User: What surface of this HD domain protein does my 80-residue minibinder cover?

Target: MNTNALVKDTLFKMIRYFGNDVKRINHAMKVHTFAKAIGESETISDNQLQLLEVAAILHDIGIKESERKYNSSSGTHQEIEGPPIARELLSDFQLESEIVDRICYLIGNHHTYSNVDGIDFQILIEADLLVNIFEDSLSEQAIKLLKEKYFKTKAGIVILECMYGVH

Starting binder: RRRLSPSVLRELEEMLKIDDPAEFDEKFLELLAQLFAQGDDPDADEDFDEFFRFYLRWAARGGNPDELKRFIRRILRRYR

This is the structural model for those sequences.
């Protein structure tokens, strides 16, 4: 049984990277918690779960550089800046290139909901939406639309319905 | 050959006349619901994703009505 030091060390790298930006640290921690819970409930493999957890922790890592370069946290700018930062942060871990590439793909595409190509991507989207619903004060009408369009996992739907009272 | 339906274009034009921010927000969500109901149409599905992705970002930035109106004008220019 393998030790999951990668997830812990990734979390500390994310915290160090954001520094005093507690809002973005807290957002990443919440998304990570939901992604882990959904992934465990959907019985994905331990390797997929580890990959998903790392991607969830780092999914917004591009925001800081996007705001510096473009005065913008738009999804497009963030998704351009995130992958190279994640690749640098993960370089110490000697991960297989295909794993790093998948993590970077998830980070670079997490706001593009068409053509979701795997359960890891689907869970990341659901976890991010669960957090953003509250943080962005979405209306009940908006929550119902995103449930019907973007939520597909059994666990993600249960969590959404419990948290926001939509059925 | 991608096109918005005439009814969607007409609703976008009518939305530009709305002054009340709450009414404006509700109308845009009704438009999204209309696009979702056309889910068998790949063009409507693609339009839903574009519009809802903008809506989510717009809400995250504080929901400035002028910004949403500029988005609507940009969409209308694309199809005129």
């Amino acid at each position: 049984m393998n030790t999951n030091a990668l997830v812990k060390d990734t979390l500390f790298k994310m915290i160090r990277y954001f520094g005093n930006d507690v809002k973005r640290i807290n957002h990443a921690m919440k998304v990570h918690t939901f992604a882990k819970a959904i992934g465990e409930s959907e019985t994905i493999s331990d390797n997929q779960l580890q990959l998903l957890e790392v991607a969830a922790i780092l999914h917004d890592i591009g925001i800081k550089e996007s705001e510096r370069k473009y005065n913008s946290s738009s999804g497009t700018h963030q998704e351009i800046e995130g992958p190279p930062i994640a690749r640098e942060l993960l370089s110490d871990f000697q991960l297989e290139s295909e794993i790093v590439d998948r993590i970077c793909y998830l980070i670079g595409n997490h706001h593009t909901y068409s053509n979701v190509d795997g359960i890891d991507f689907q869970i990341l989207i659901e976890a991010d939406l669960l957090v953003n619903i509250f943080e962005d004060s979405l209306s009940e009408q908006a929550i119902k639309l995103l449930k019907e369009k973007y939520f597909k996992t059994k666990a993600g739907i249960v969590i959404l319905e419990c948290m926001y009272g939509v059925h | 050959r991608r096109r918005l339906s005439p009814s969607v274009l007409r609703e976008l034009e009518e939305m530009l006349k709305i002054d009340d921010p709450a009414e404006f927000d509700e109308k845009f969500l009704e438009l999204l619901a209309q696009l979702f109901a056309q889910g068998d149409d790949p063009d409507a599905d693609e339009d839903f994703d574009e519009f809802f992705r903008f809506y989510l970002r717009w809400a995250a930035r504080g929901g400035n009505p002028d910004e949403l109106k500029r988005f609507i004008r940009r969409i209308l220019r694309r199809y005129r």

Reply: The binder's second and third helices cover a mostly helical patch of the target, where Leu138, Ala142, Leu145, Leu146 and Tyr150 lie beside polar Gln141, Glu148 and Lys149. Every structure and outcome discussed here is a computed prediction, not a measurement.

User: What happens with binder mutations Leu29 to Glu, Leu32 to Phe and Tyr55 to Phe?

Reply: On the second helix, Leu29 rests against target Gln141 and Ala142, and Leu32 grazes target Leu145. Tyr55, on the third, also meets target Ala142. This variant ranks far lower than the start and has no reliable placement. A charge beside nonpolar surface may be costly, but the three effects cannot be separated.

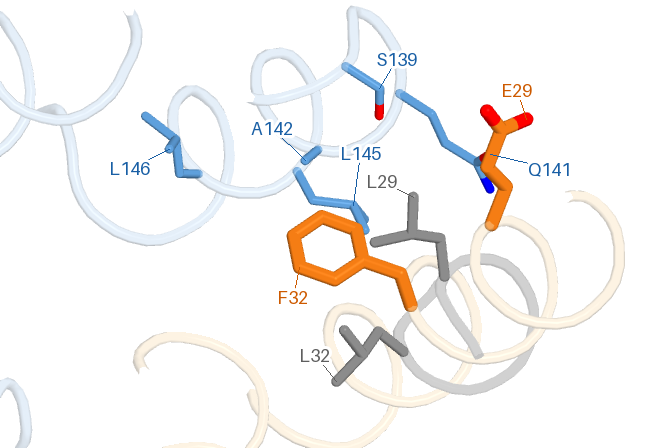
Leu29 to Glu and Leu32 to Phe are overlaid on the earlier pose near target Gln141, Ala142 and Leu145, with old side chains gray, new ones orange and target residues blue. Dashes in these pictures mark polar contacts in a single prediction; a bond that most other predictions lack is treated as absent in the text.

User: And Ala59 to Asp?

Reply: Ala59, on the third helix, lightly touches target Asp136 and Leu138. The variant ranks far lower, with no dependable pose. Repulsion from target Asp136 is a plausible cause.

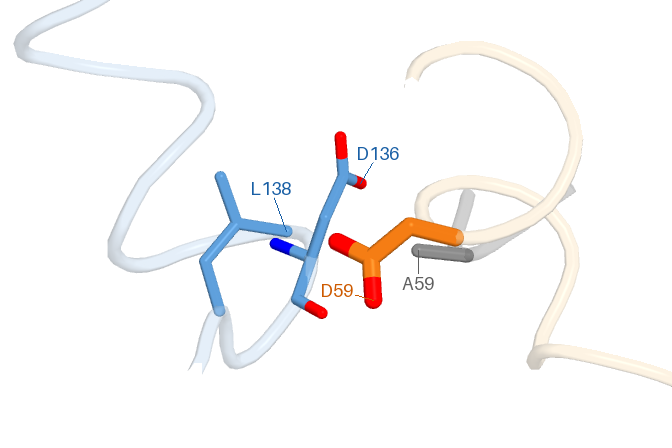
Ala59 to Asp is overlaid on the earlier pose beside target Asp136 and Leu138.

User: What about Phe36 to Gln with Asp49 to Ile?

Reply: Second-helix Phe36 lies against target Glu148 and Lys149, while third-helix Asp49 hydrogen-bonds to target Tyr150. The pair ranks far lower, and its docking is uncertain. Losing the ring's packing, the hydrogen bond or both could explain this.

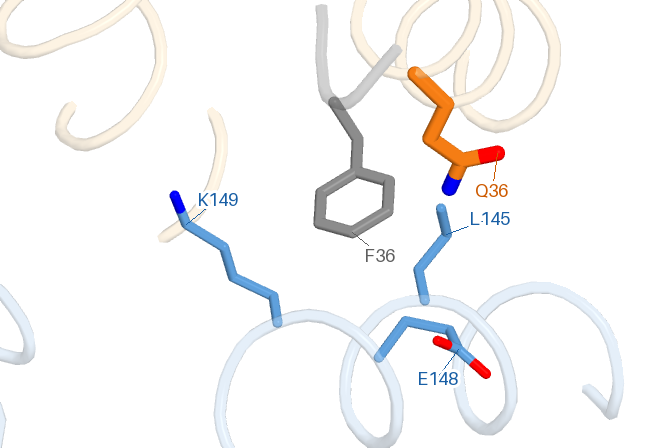
Phe36 to Gln is overlaid on the earlier pose near target Leu145, Glu148 and Lys149.

User: How does Leu56 to Met fare?

Reply: Leu56, on the third helix, contacts target Leu138. The rank is about the same, so the start remains the best design so far. Methionine, similarly nonpolar, keeps that contact, though binder Phe52 loses target Leu145.

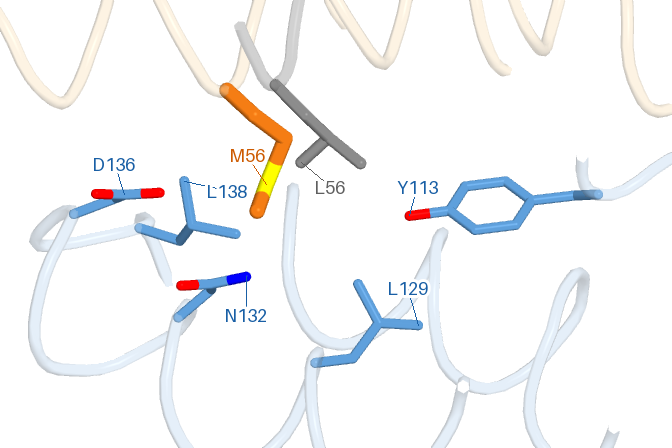
Leu56 to Met is shown with target Tyr113, Leu129 and Leu138.

User: And Leu32 to Ala?

Reply: Leu32 only brushes target Leu145. The variant ranks far lower and finds no convincing pose. So light a contact does not explain the drop; leucine's size and shape may support the binder's own fold.

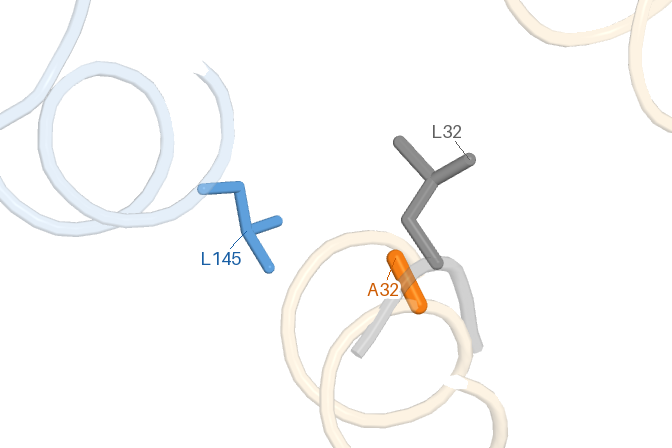
Leu32 to Ala is overlaid on the earlier pose beside target Leu145.

User: What does Asp49 to Tyr do?

Reply: Asp49 supplies the hydrogen bond to target Tyr150. With tyrosine, the design ranks far lower and cannot be placed reliably. A bulky ring probably cannot reproduce the short carboxylate's bonding geometry.

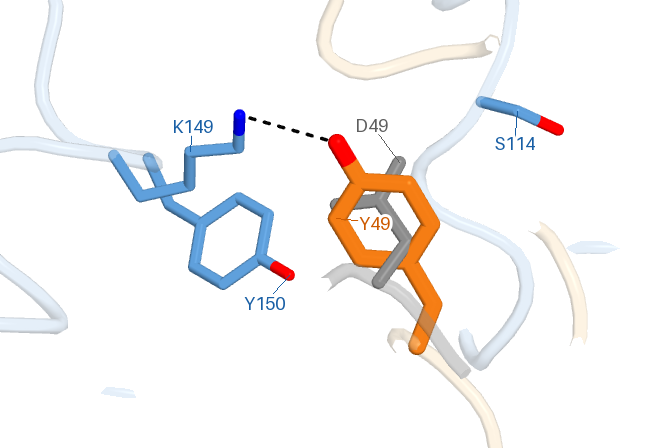
Asp49 to Tyr is shown near target Ser114, Lys149 and Tyr150.

User: And Phe52 to Met?

Reply: Phe52, on the third helix, sits against target Leu145, Leu146 and Tyr150. This variant ranks far higher and becomes the best design so far. Met52 keeps those partners, binder Arg53 gains a salt bridge to target Glu79, and binder Leu56 trades target Leu138 for Tyr113 and Leu146. A flexible chain may fit this hydrophobic patch better than a rigid ring, letting the helix settle.

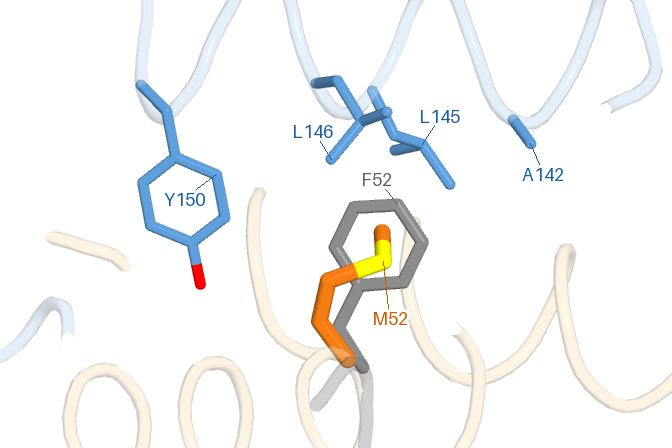
Phe52 to Met is shown against target Leu145, Leu146 and Tyr150.

User: What about adding Ile18 to Leu, Phe36 to Leu and Ala59 to Met?

Reply: Ile18, in a loop, has no consistent target contact. Phe36 meets target Glu148 and Lys149, and Ala59 grazes target Asp136 and Leu138. The variant ranks higher, so all three mutations carry forward. Leu36 keeps the ring's partners, Met59 rests on target Leu138, and binder Leu29 reaches target Leu145. Binder Phe48 loses that leucine, and binder Asp49 loses a salt bridge to target Lys149. Methionine's longer nonpolar reach may help, but no mutation is isolated.

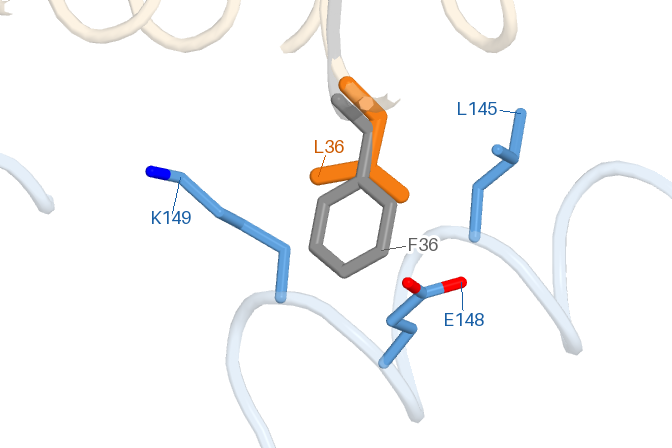
Phe36 to Leu is shown near target Leu145, Glu148 and Lys149.

User: How does Leu29 to Gly compare?

Reply: Leu29 now covers target Gln141, Ala142 and Leu145. Glycine ranks far lower than the best design so far, leaving the pose uncertain. It removes the side chain's packing and probably loosens the helix.

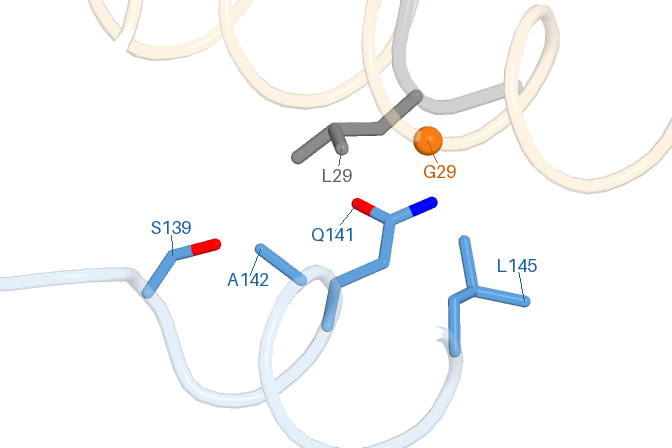
Leu29 to Gly is shown beside target Gln141, Ala142 and Leu145.

User: And Glu26 to Tyr with Leu29 to His?

Reply: Second-helix Glu26 skims target Gln141, at the edge of the patch Leu29 covers. Together the mutations rank far lower. Tyr26 remains peripheral, and His29 keeps target Gln141 and Ala142 but loses Leu145. Binder Leu32 picks up that leucine, and binder Asp49 regains its salt bridge. Polar histidine may suit this patch poorly, though tyrosine could share the blame.

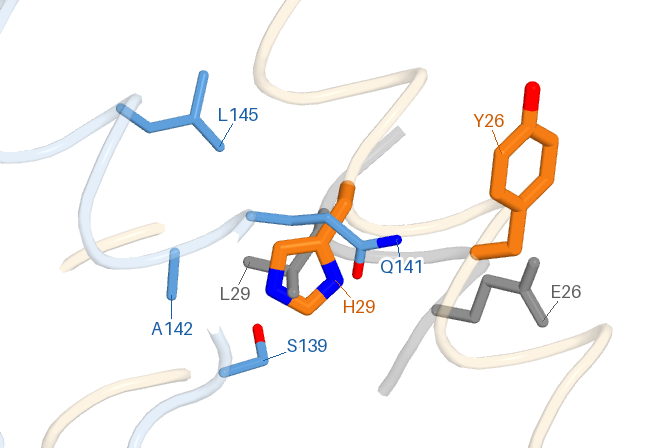
Leu29 to His and Glu26 to Tyr are shown near target Gln141, Ala142 and Leu145.

User: What about Glu26 to Ala, Leu36 to Ile and Arg61 to Val?

Reply: Glu26 and third-helix Arg61 brush target Gln141 and Ser74 respectively, while Leu36 lies against target Glu148 and Lys149. The variant ranks far lower, without a trustworthy pose. Isoleucine and valine branch near the backbone, which might disturb the helices or their packing, but the cause is unresolved.

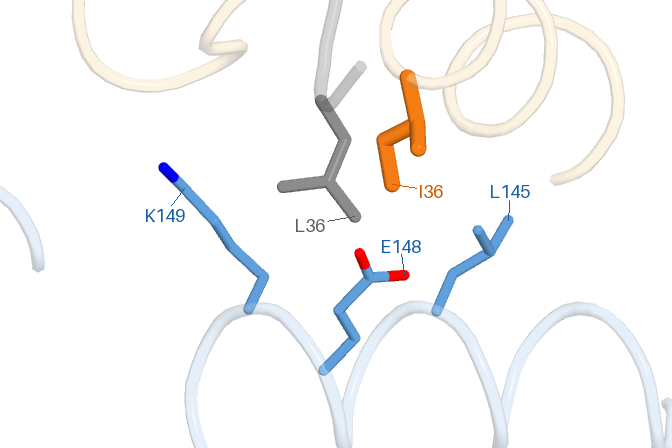
Leu36 to Ile is shown beside target Leu145, Glu148 and Lys149.

User: And Glu26 to Tyr, Leu29 to Met and Asp49 to Asn?

Reply: Glu26 grazes target Gln141, and Leu29 covers target Gln141, Ala142 and Leu145. Asp49 touches target Ser114 and hydrogen-bonds to target Tyr150. This combination ranks far lower. The binder shifts, and none of the new residues holds a steady contact. Binder Leu36 loses target Lys149, and binder Met52 loses target Tyr150. Altering anchors on both helices may unseat the interface.

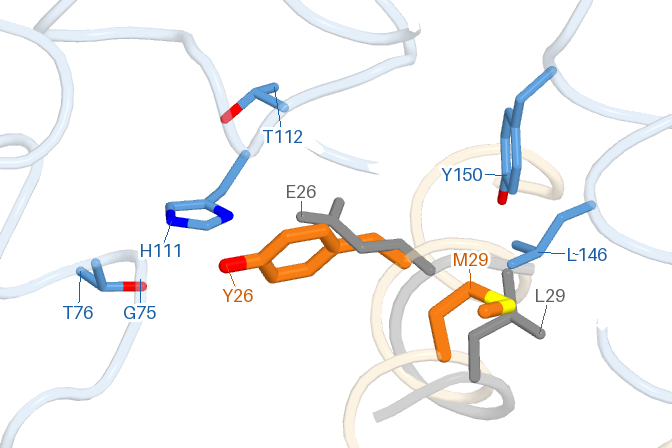
Leu29 to Met and Glu26 to Tyr are shown with the old binder overlaid on the new pose, near target Thr76, His111 and Tyr150.

User: What do Leu9 to Thr and Met15 to Ile do?

Reply: Both sit on the first helix, without lasting target contact. The variant ranks higher and becomes the best design so far. Neither new residue engages the target, although binder Tyr55 recovers its starting contact with target Ala142. The contacts leave the gain largely unexplained; altered packing among the binder's helices is one possibility.

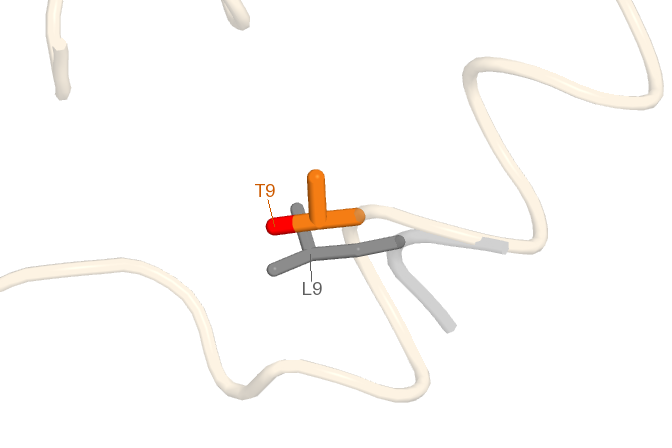
Leu9 to Thr is shown with no target residue close enough to draw.

User: How about Asp45 to Pro, Met52 to Leu and Ala60 to Ser?

Reply: All lie on the third helix. Asp45 forms a salt bridge with target Lys149, Met52 contacts target Leu145, Leu146 and Tyr150, and Ala60 skims target Asp136. The result ranks far lower. Pro45 loses the bridge, Leu52 misses target Leu145, which binder Leu32 picks up, and Ser60 stays marginal. Binder Leu36, Phe48 and Arg53 lose target Lys149, Tyr150 and Glu79 respectively. Proline may distort the helix and leucine may lack methionine's reach, but neither is tested alone.

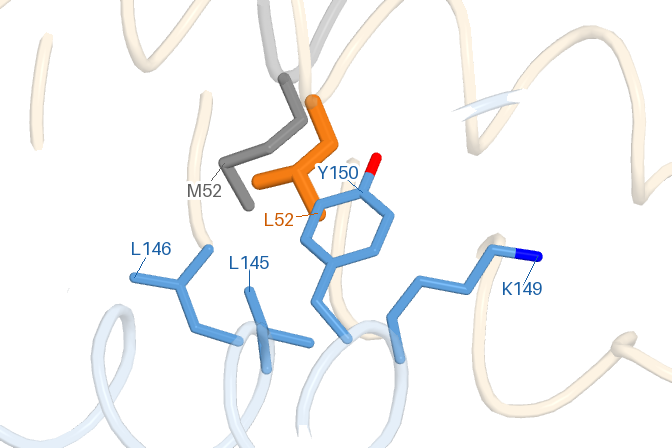
Met52 to Leu is shown against target Leu145, Leu146 and Tyr150.

User: And Glu30 to Ala?

Reply: Glu30, on the second helix, just reaches target Gln141. The rank is essentially unchanged, and the mutation is not kept. Alanine makes the same glancing contact, suggesting the charge matters little.

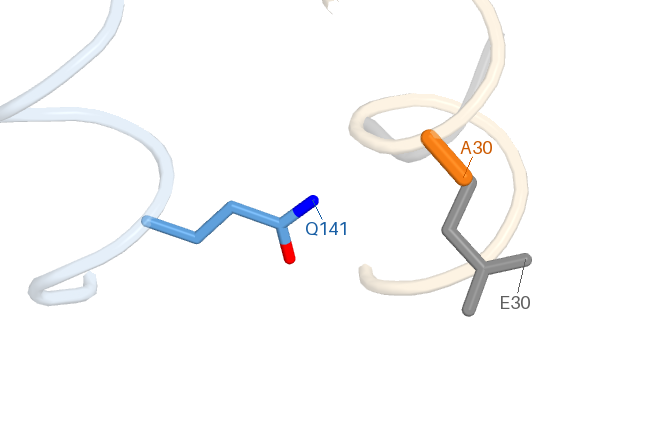
Glu30 to Ala is shown beside target Gln141.

User: Which design is best overall?

Reply: The one combining Leu9 to Thr, Met15 to Ile, Ile18 to Leu, Phe36 to Leu, Phe52 to Met and Ala59 to Met. It ranks far higher than the start, with a confidently predicted interface.

Final binder: RRRLSPSVTRELEEILKLDDPAEFDEKFLELLAQLLAQGDDPDADEDFDEFMRFYLRWMARGGNPDELKRFIRRILRRYR

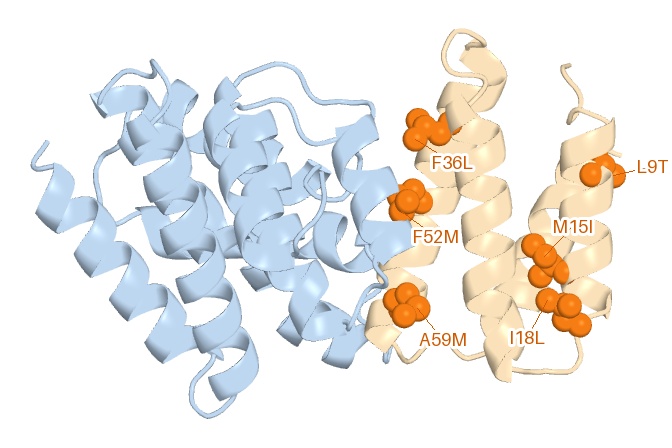
The final complex shows the target in pale blue and the binder in pale orange, with mutated side chains as orange spheres.

User: What does this target want from a binder?

Reply: The predictions favor a nonpolar center with polar anchors around it. The clearest preference is flexible Met52 over phenylalanine against target Leu145, Leu146 and Tyr150. Around it, binder Leu29 and Tyr55 cover target Ala142, Leu36 lies along target Leu145, Glu148 and Lys149, Leu56 meets target Tyr113 and Leu146, and Met59 reaches target Leu138.

For anchors, the favored design pairs acidic Asp45 and Asp49 with target Lys149 and Tyr150 respectively. Basic Arg53 bridges to target Glu79 and hydrogen-bonds to target Thr112 and the His111 backbone, while binder Arg57 rests on target Ser74.

The predictions disfavor stripping the binder's side chain at 29 or 32, placing tyrosine at 49, or putting a negative charge at 59 beside target Asp136. Polar residues at 29 and proline at 45 also look risky, though they appear only alongside other mutations.